# Reading a Binder Interface on a Vibrio TonB Domain, Swap by Swap

The surface covered here is a ridge and its flanks. A loop rich in aromatic and charged side chains runs into a strand, with a second strand on one side and a helix on the other. It belongs to a TonB C-terminal domain-containing protein from Vibrio, and the binder is a small helical protein of 74 residues. Every structure and every ranking below comes from computation, and no experiment stands behind them.

Target sequence: MKAFYIFLFMISPALADDSQVNPIAKKIKSQIVKKLDNSSIDYKGFCDVTIEMRHSDTRAKVHRVRTSGDRKLCNFAKKTVKVGKTYKYKFPEKFIRLHITPT

Starting binder sequence: NPVDSLSDESYLIYKEIARGVLAQARAERSGSVTEASLMAAFDRELARRRTWTPEELRIIRSLARLPIRYFLSQ

The two are predicted to dock like this:
């Protein structure tokens, strides 16, 4: 009988989003989470947010926000991420992915 | 910025490879990773996925250096 390789199952890639490696993604996710925490509404499920960015020399602008998941949570997240808002970027990202869960 | 000129498909392949290279670097216990070694791993995986135009390679390599340098600065 061959020795079994114990495969350590890390948290799924669907739970690892860009906030762990991108400062703009971290800022945006923190804004969403803070506003959720200040809300009196108990949201359920999850929301996957994709933020398409456009870049000038120094700033990344939110071009489009798309969501998939729980409708109420995603509507809240989409309202929080403003099309046209700019961020000073360290490195460019065409798409920023966020995975939002209620606290 | 040249990232805006990549097709969505090319950008997503680049991002998947970059995430994979950095995830493996985080998992390794050895402290011997360098920008050169991470870029080499990135280039190997990039070539494995498909044939790229020279312009795509130029843009993608310049993009990949930035998160690699950020990772190494942590």
């Amino acid at each position: 009988m061959k020795a079994f390789y114990i495969f350590l199952f890390m948290i799924s890639p669907a739970l690892a989003d860009d906030s762990q490696v991108n400062p703009i993604a971290k800022k945006i996710k923190s804004q969403i989470v803070k506003k959720l925490d200040n809300s009196s509404i108990d949201y359920k499920g999850f929301c996957d947010v994709t933020i398409e960015m456009r870049h000038s020399d120094t700033r990344a602008k939110v071009h489009r926000v798309r969501t998939s998941g729980d409708r109420k949570l995603c509507n809240f997240a989409k309202k929080t991420v403003k099309v046209g808002k700019t961020y000073k970027y360290k490195f460019p990202e065409k798409f920023i992915r966020l995975h939002i869960t209620p606290t | 910025n040249p990232v805006d000129s990549l097709s969505d498909e090319s950008y997503l392949i680049y991002k998947e490879i970059a995430r994979g290279v950095l995830a493996q670097a985080r998992a390794e216990r050895s402290g011997s990773v360098t920008e050169a070694s991470l870029m080499a791993a990135f280039d190997r995986e990039l070539a494995r996925r498909r044939t790229w135009t020279p312009e795509e390679l130029r843009i993608i390599r310049s993009l990949a250096r930035l998160p690699i340098r950020y990772f190494l600065s942590q």

In the starting design, the binder's first loop lies along target His55, Pro92 and Lys94. Asp4 hydrogen-bonds to His55, through both its side chain and its backbone. The first helix follows: Asp8 forms a salt bridge with target Lys94, Tyr11 lies against Glu93, Lys94 and Phe95, and Lys15 pairs with the acidic Asp18 and Glu93. From the third helix, Leu66, Pro67 and Tyr70 cover target Phe91. Each variant below changes the best design so far.

## 1. R26F and L66V

Two swaps are made together. Binder Arg26, on the first helix, only grazes target Val21. Leu66, on the third, rests on Phe91 and Pro92.

The pair is disfavored by the calculation, so the starting design stays in place. Phe26 finds no lasting contact, Val66 keeps Phe91 but loses Pro92, and the whole binder shifts. Valine is smaller than leucine, which may explain the lost contact, but the result belongs to both swaps.

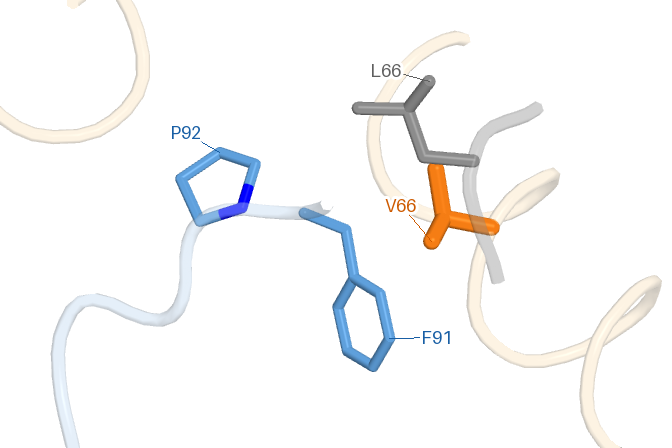
L66V, with the old side chain in gray, the new one in orange, and the target's Phe91 and Pro92 in blue. Only one of the repeated predictions is pictured each time, with dashes for its possible hydrogen bonds; only those that persist from model to model count as bonds in the text.

## 2. N1L

Binder Asn1 opens the chain in a loop, touching target His55 and Pro92 and hydrogen-bonding to Tyr89. Here it becomes leucine, a greasy side chain of similar size.

The variant ranks lower, and Asn1 is kept. Leu1 still touches His55 but loses Pro92 and the hydrogen bond. Nearby, Asp4 no longer packs against His55, although Arg19 gains a salt bridge with target Asp18. A likely reason is that leucine's side chain cannot hydrogen-bond at this polar edge.

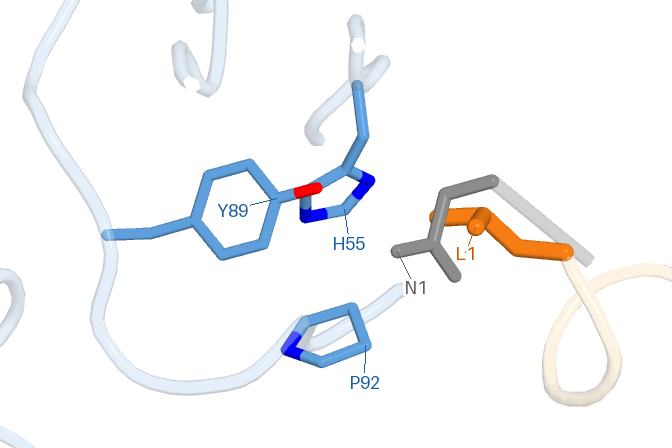
N1L beside the target's His55, Tyr89 and Pro92.

## 3. N1Q, L66R and Y70F

This variant keeps position 1 polar with glutamine, puts a positive charge at Leu66, and strips the hydroxyl from Tyr70. In the best design so far, Asn1 touches His55, Pro92 and Tyr89, Leu66 covers Phe91 and Pro92, and Tyr70 lies on Lys90 and Phe91.

It is far less likely to bind, by the model, and is set aside. The binder's placement is too uncertain for new contacts to be read. A charged arginine in place of a greasy leucine is a plausible source of trouble, but three swaps at once leave the blame unassigned.

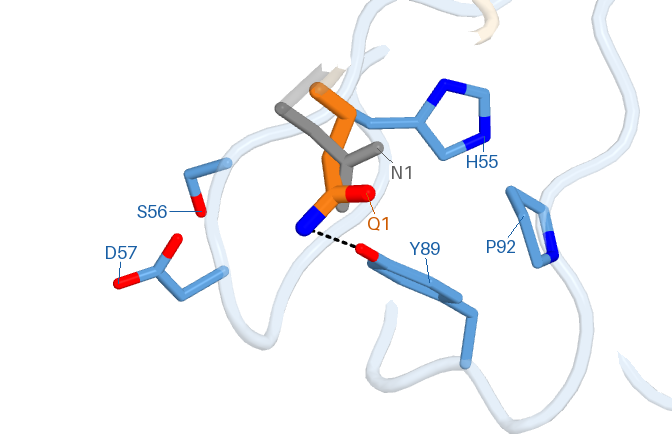
N1Q beside the target's His55, Ser56, Asp57, Tyr89 and Pro92.

## 4. D4E

Binder Asp4 packs against target Arg54 and His55 and hydrogen-bonds to His55's side chain and backbone. Glutamate has the same charge on a longer side chain.

The swap is predicted to impair binding, so Asp4 remains. Glu4 keeps both hydrogen bonds and Arg54 but no longer packs on His55. The binder shifts: Val3 leaves Lys94, and Lys15 gives up its salt bridge with Asp18, which Arg19 takes over. Since charge is unchanged, the extra length is the likelier problem.

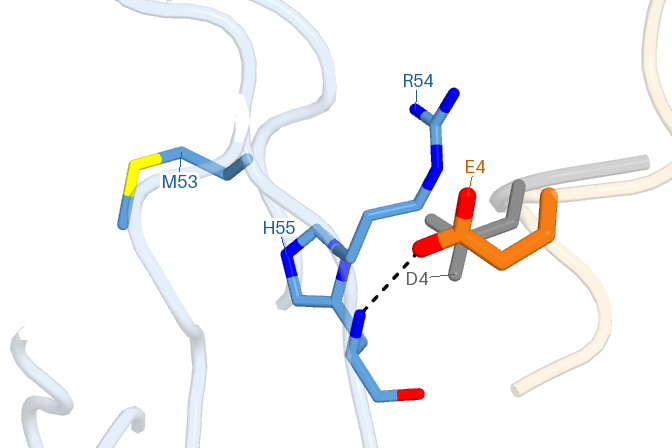
D4E beside the target's Met53, Arg54 and His55.

## 5. D8N and L63F

Binder Asp8 forms a salt bridge with target Lys94 and packs on Phe95; asparagine removes its charge. On the third helix, Leu63 just reaches Pro92, and phenylalanine enlarges it.

Predicted affinity is much higher, and both swaps are carried forward. Asn8 keeps Phe95 and holds Lys94 by a hydrogen bond, while Phe63 sits firmly on Pro92. The binder also shifts, bringing Arg19 to Asp18 and Leu22 to Val21. Phe63's larger surface may help, but the two swaps are not separated here.

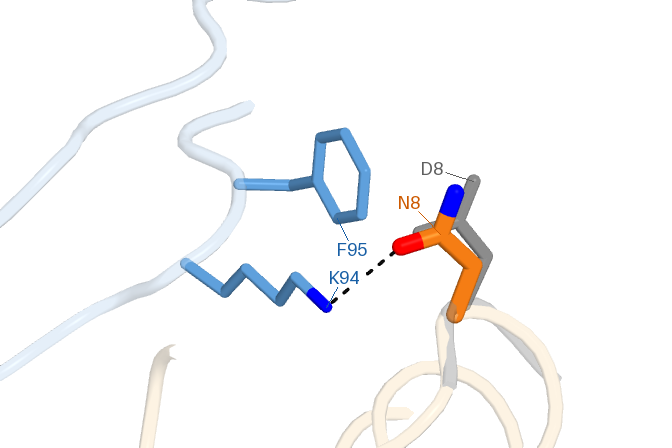
D8N beside the target's Lys94 and Phe95.

## 6. L12Y, A23I and L66F

Three side chains grow at once. Binder Leu12 touches target Phe95, Ala23 touches Ala14 and Leu15, and Leu66 touches Phe91.

The variant ranks far lower, and none of the swaps is kept. Tyr12 still meets Phe95, Ile23 still meets Leu15, and Phe66 still meets Phe91; Val3 loses His55. These contacts do not explain so large a fall. Crowding from the added bulk is possible, but unproven.

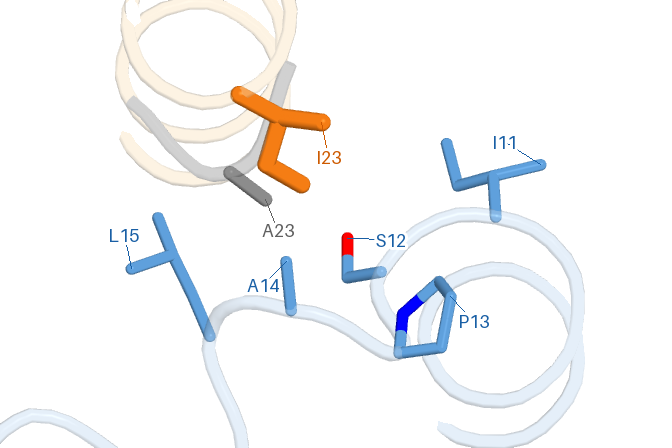
A23I beside the target's Ile11, Ser12, Pro13, Ala14 and Leu15.

## 7. P67R

Binder Pro67, on the third helix, rests on target Phe91. Arginine is longer and positively charged, and acidic Glu93 lies nearby.

The calculation favors this single swap, and Arg67 joins the best design so far. It stays on Phe91 and adds a salt bridge with Glu93. Lys15 also packs on Glu93, while Leu22 and Ala23 lose their contacts with the target's helical side. The attraction between opposite charges is the likely gain.

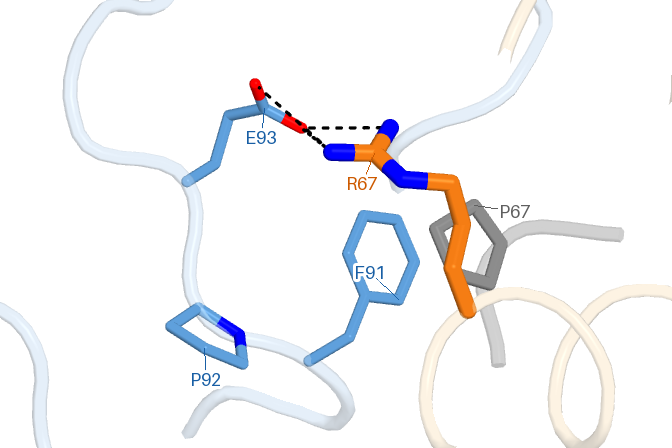
P67R beside the target's Phe91, Pro92 and Glu93.

## 8. D4L, R26Q and Y70R

Binder Asp4 touches target Arg54 and hydrogen-bonds to His55; leucine would remove its charge. Arg26, which skims Leu15 and Val21, becomes glutamine. Tyr70, lying across Pro23, Lys90 and Phe91, becomes arginine.

This variant is strongly disfavored, and the previous design stands. No dependable placement emerges, so the new contacts are unknown. Leucine cannot replace aspartate's hydrogen bonds, and arginine would bring a positive charge near Lys90. Either could hurt, but the test cannot say which does.

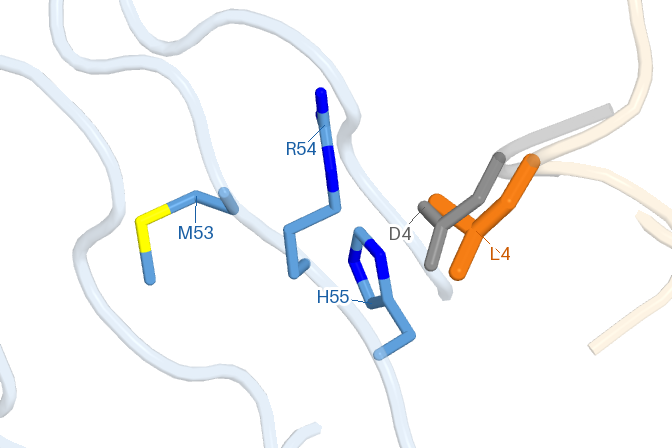
D4L, laid onto the earlier design's pose, beside the target's Met53, Arg54 and His55.

## 9. N8D

This swap returns binder position 8 to aspartate, with every other residue left alone. Asn8 hydrogen-bonds to target Lys94 and packs on Phe95.

The variant ranks about level with the best design so far, which keeps Asn8. Asp8 recovers its salt bridge with Lys94 and holds Phe95. Both side chains can engage a lysine, which may be why the model hardly separates them. In this setting, at least, the negative charge is neither needed nor harmful.

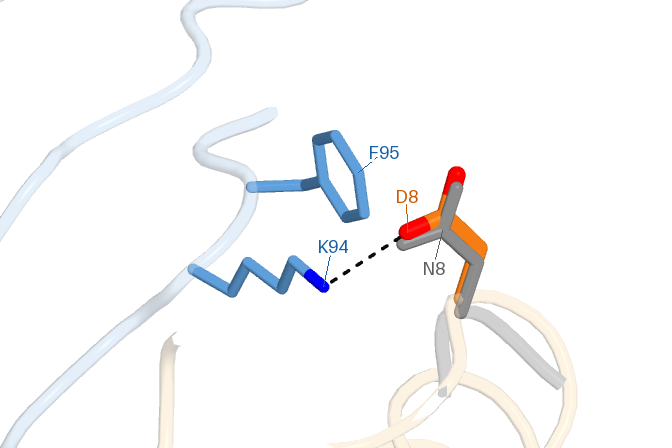
N8D beside the target's Lys94 and Phe95.

## 10. A27G, L66A and R67K

Binder Ala27 has no lasting target contact. Leu66 covers target Phe91, and Arg67 covers Phe91 while pairing with Glu93. The swaps trim the first two and exchange one positive residue for another.

Together they are less likely to bind, by the model, and are dropped. Lys67 keeps Phe91 and the salt bridge and adds Val21; Ala66 still touches Phe91. The binder shifts, however, and Asp4 loses Arg54 and its hydrogen bonds to His55. That loss may matter most, though its cause is shared among three swaps.

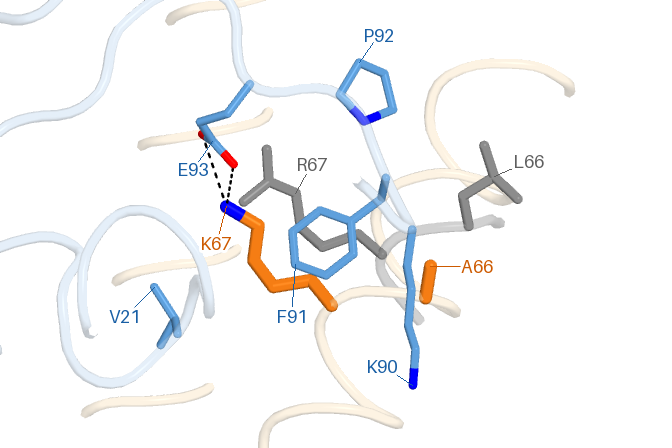
R67K and L66A beside the target's Val21, Lys90, Phe91, Pro92 and Glu93.

## 11. Y11I

Binder Tyr11 sits mid-interface on the first helix. It packs on target Glu93, Lys94 and Phe95, and its side chain hydrogen-bonds to Glu93 and to Lys94's backbone. Isoleucine is greasy but has no ring or hydroxyl.

Predicted affinity is far lower, and Tyr11 stays. Ile11 touches only Lys94. The binder shifts, and Asp4 again loses Arg54 and its hydrogen bonds to His55. Isoleucine's side chain cannot hydrogen-bond, which probably accounts for part of the loss.

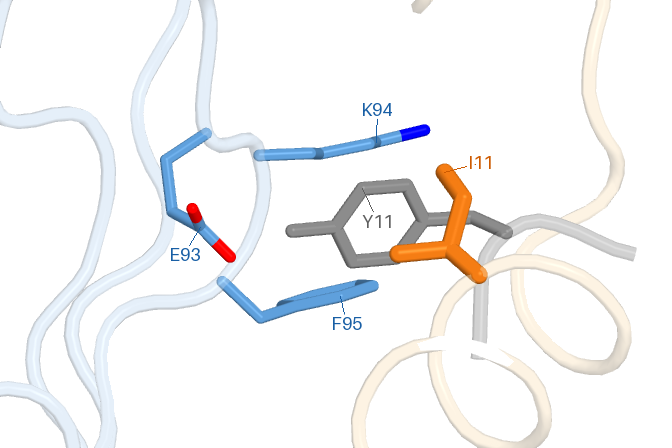
Y11I beside the target's Glu93, Lys94 and Phe95.

## 12. L6S, K15G and L66T

Binder Leu6 hydrogen-bonds to target Lys94 through its own backbone. Lys15 forms salt bridges with Asp18 and Glu93 and hydrogen-bonds to Phe95's backbone. Leu66 lies on Phe91.

The triple variant is predicted to impair binding severely, and the best design so far is unchanged. Ser6 keeps the backbone hydrogen bond and Thr66 keeps Phe91, but Gly15 touches nothing. The binder shifts, and Tyr70 trades Lys90 for Val21. Glycine has no side chain to carry the charge, so K15G is a reasonable suspect, not a proven one.

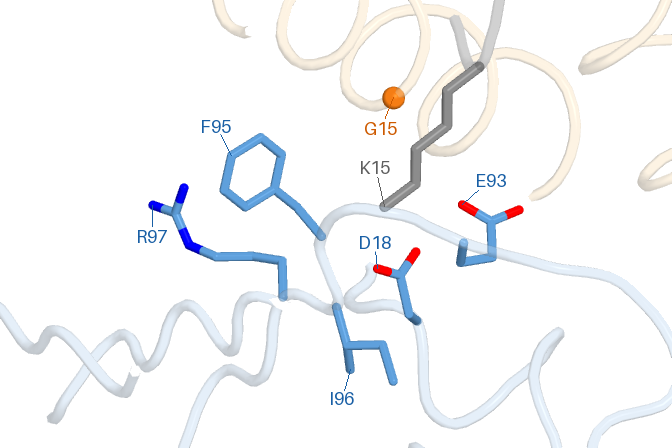
K15G beside the target's Asp18, Glu93, Phe95, Ile96 and Arg97.

## 13. N1Q, S32D and F63L

Glutamine returns at binder position 1, where Asn1 touches target His55 and hydrogen-bonds to Tyr89. Ser32, in a loop away from the target, becomes aspartate. Phe63, resting on Pro92, goes back to leucine.

The variant ranks higher, and all three swaps are carried forward. Gln1 packs on His55 and Ser56 and exchanges Tyr89 for a hydrogen bond to Asp57. Leu63 keeps Pro92, Val3 regains Lys94, and Leu66 moves from Phe91 to Pro92. Glutamine's extra length may help it reach Asp57, but the gain belongs to the group.

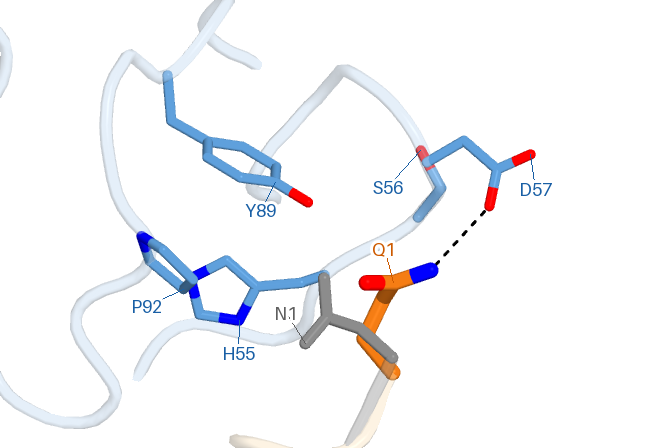
N1Q beside the target's His55, Ser56, Asp57, Tyr89 and Pro92.

## 14. D4I

Binder Asp4 is tested alone, with isoleucine replacing its negative charge. It packs on target Arg54 and His55 and hydrogen-bonds to His55's side chain and backbone.

The model strongly disfavors the change, and Asp4 is retained. Ile4 turns to Pro92 and Lys94, leaving His55 and Arg54. The binder shifts, Gln1 loses all its contacts, and Arg19 ends up near Arg97, another positive charge. A greasy side chain cannot make aspartate's polar contacts, the likely root of the fall.

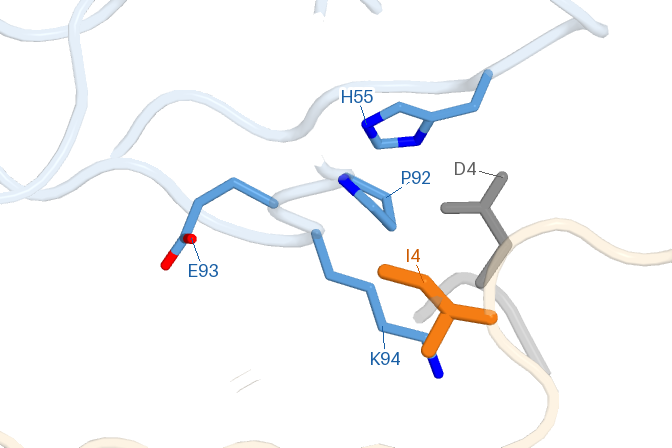
D4I, with the old binder laid onto the new pose, beside the target's His55, Pro92, Glu93 and Lys94.

## 15. Y70L

Binder Tyr70, near the end of the third helix, spreads over target Pro23, Lys90 and Phe91. Leucine is still greasy, but smaller and not aromatic.

This variant ranks far lower, so Tyr70 stays. Leu70 merely brushes Phe91 and misses the other two. Leu66 moves back to Phe91 but leaves Pro92, and Lys15 no longer packs on Glu93. The likely reason is size: leucine covers less of this patch than tyrosine's ring.

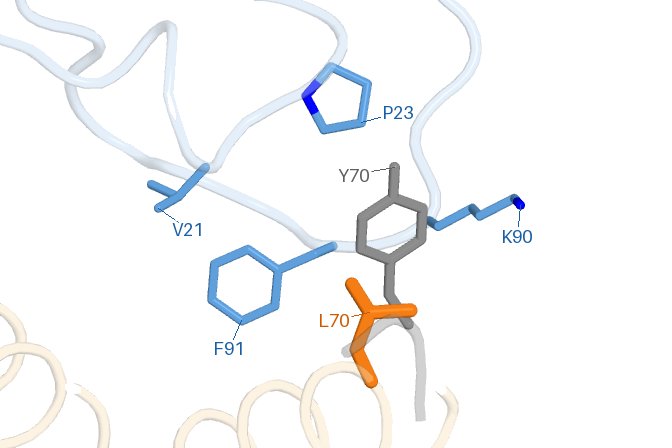
Y70L beside the target's Val21, Pro23, Lys90 and Phe91.

## 16. L63I and R67F

Binder Leu63 packs on target Pro92, and isoleucine is a close relative. Arg67 lies on Phe91 and pairs with Glu93; phenylalanine keeps the bulk but drops the charge.

The calculation sees essentially no change, and the existing design is kept. Ile63 holds Pro92 and Phe67 holds Phe91. The salt bridge from position 67 is gone, as is Tyr11's hydrogen bond to Glu93, but Arg19 now pairs with Glu93 and Asp18. That new positive partner may offset the lost one.

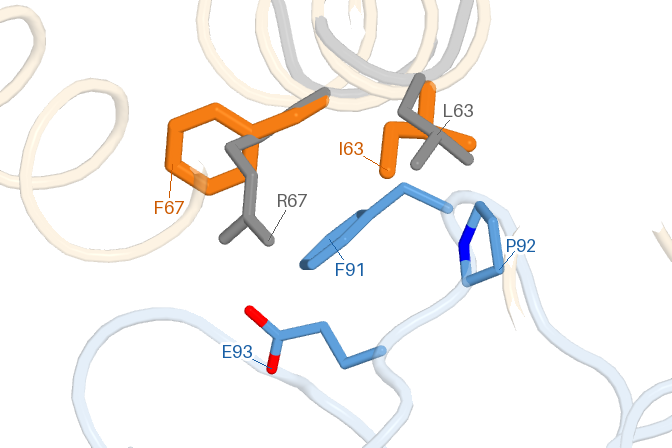
R67F and L63I beside the target's Phe91, Pro92 and Glu93.

## 17. K15Y and R67F

Phenylalanine appears again at binder position 67, where Arg67 contacts target Phe91 and Glu93. This time it comes with tyrosine at Lys15, which pairs with Asp18 and Glu93 and hydrogen-bonds to Phe95's backbone.

The pair is far less likely to bind, by the model, and is rejected. The binder's placement is unreliable, so its contacts cannot be compared. Tyrosine lacks lysine's positive charge, which would leave two acidic residues without that partner. Suspicion falls on K15Y, since R67F held level in other company, but the two are not separated.

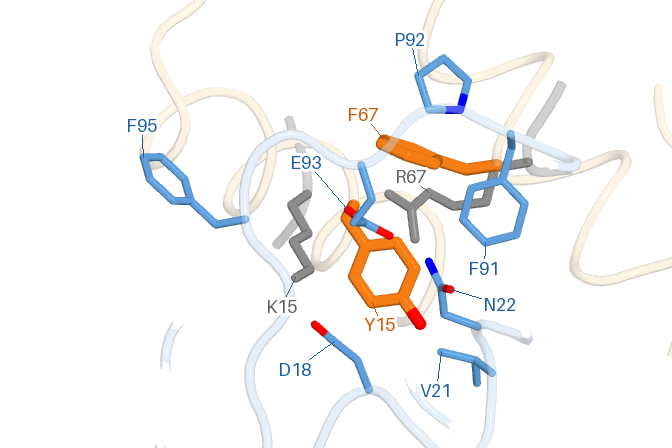
K15Y and R67F, laid onto the earlier design's pose, beside the target's Asp18, Val21, Asn22, Phe91, Pro92, Glu93 and Phe95.

## The Final Design and What This Target Wants

The best design overall is the one reached with N1Q, S32D and F63L. Relative to the start it carries N1Q, D8N, S32D and P67R, with leucine again at position 63, and it ranks far higher by the calculation.

Final binder sequence: QPVDSLSNESYLIYKEIARGVLAQARAERSGDVTEASLMAAFDRELARRRTWTPEELRIIRSLARLRIRYFLSQ

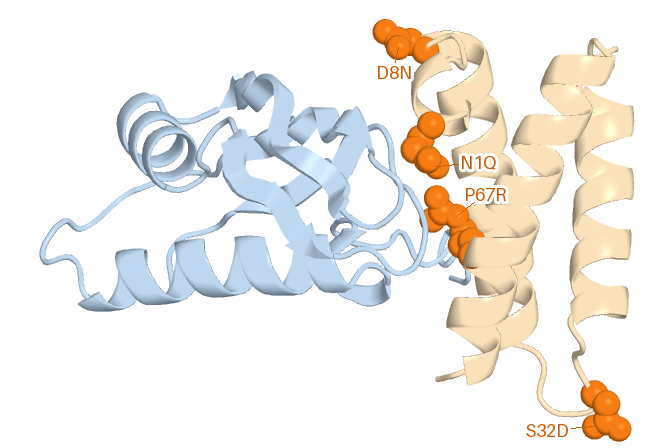
The whole final complex, with the target in pale blue, the binder in pale orange, and the side chains that differ from the start as orange spheres.

The predictions favor a binder that meets this ridge with polar anchors at one end and an aromatic cover at the other. Position 4 wants aspartate, short and negative, against target His55 and Arg54: glutamate ranks lower, and isoleucine far lower. Position 11 wants tyrosine, which both packs and hydrogen-bonds around Glu93, Lys94 and Phe95. Position 70 also wants tyrosine, over Pro23, Lys90 and Phe91; leucine is too small a substitute.

Lysine at position 15 suits acidic Asp18 and Glu93. Both variants that removed it fell far, though always alongside other swaps. At position 67, arginine improves on proline, yet phenylalanine can hold level when paired with L63I, so the salt bridge there looks helpful rather than essential.

Position 1 appears to prefer a polar side chain. Leucine ranks lower, while glutamine appears in both a failed group and a successful one. Position 8 accepts asparagine or aspartate beside Lys94. Position 63 tolerates leucine, isoleucine or phenylalanine against Pro92. Leucine at 66 is best left alone: every group that replaced it ranked lower, though none tested it singly.

What to avoid, on these predictions, is a greasy side chain in place of Asp4, the loss of either tyrosine, and, more tentatively, the loss of Lys15's positive charge.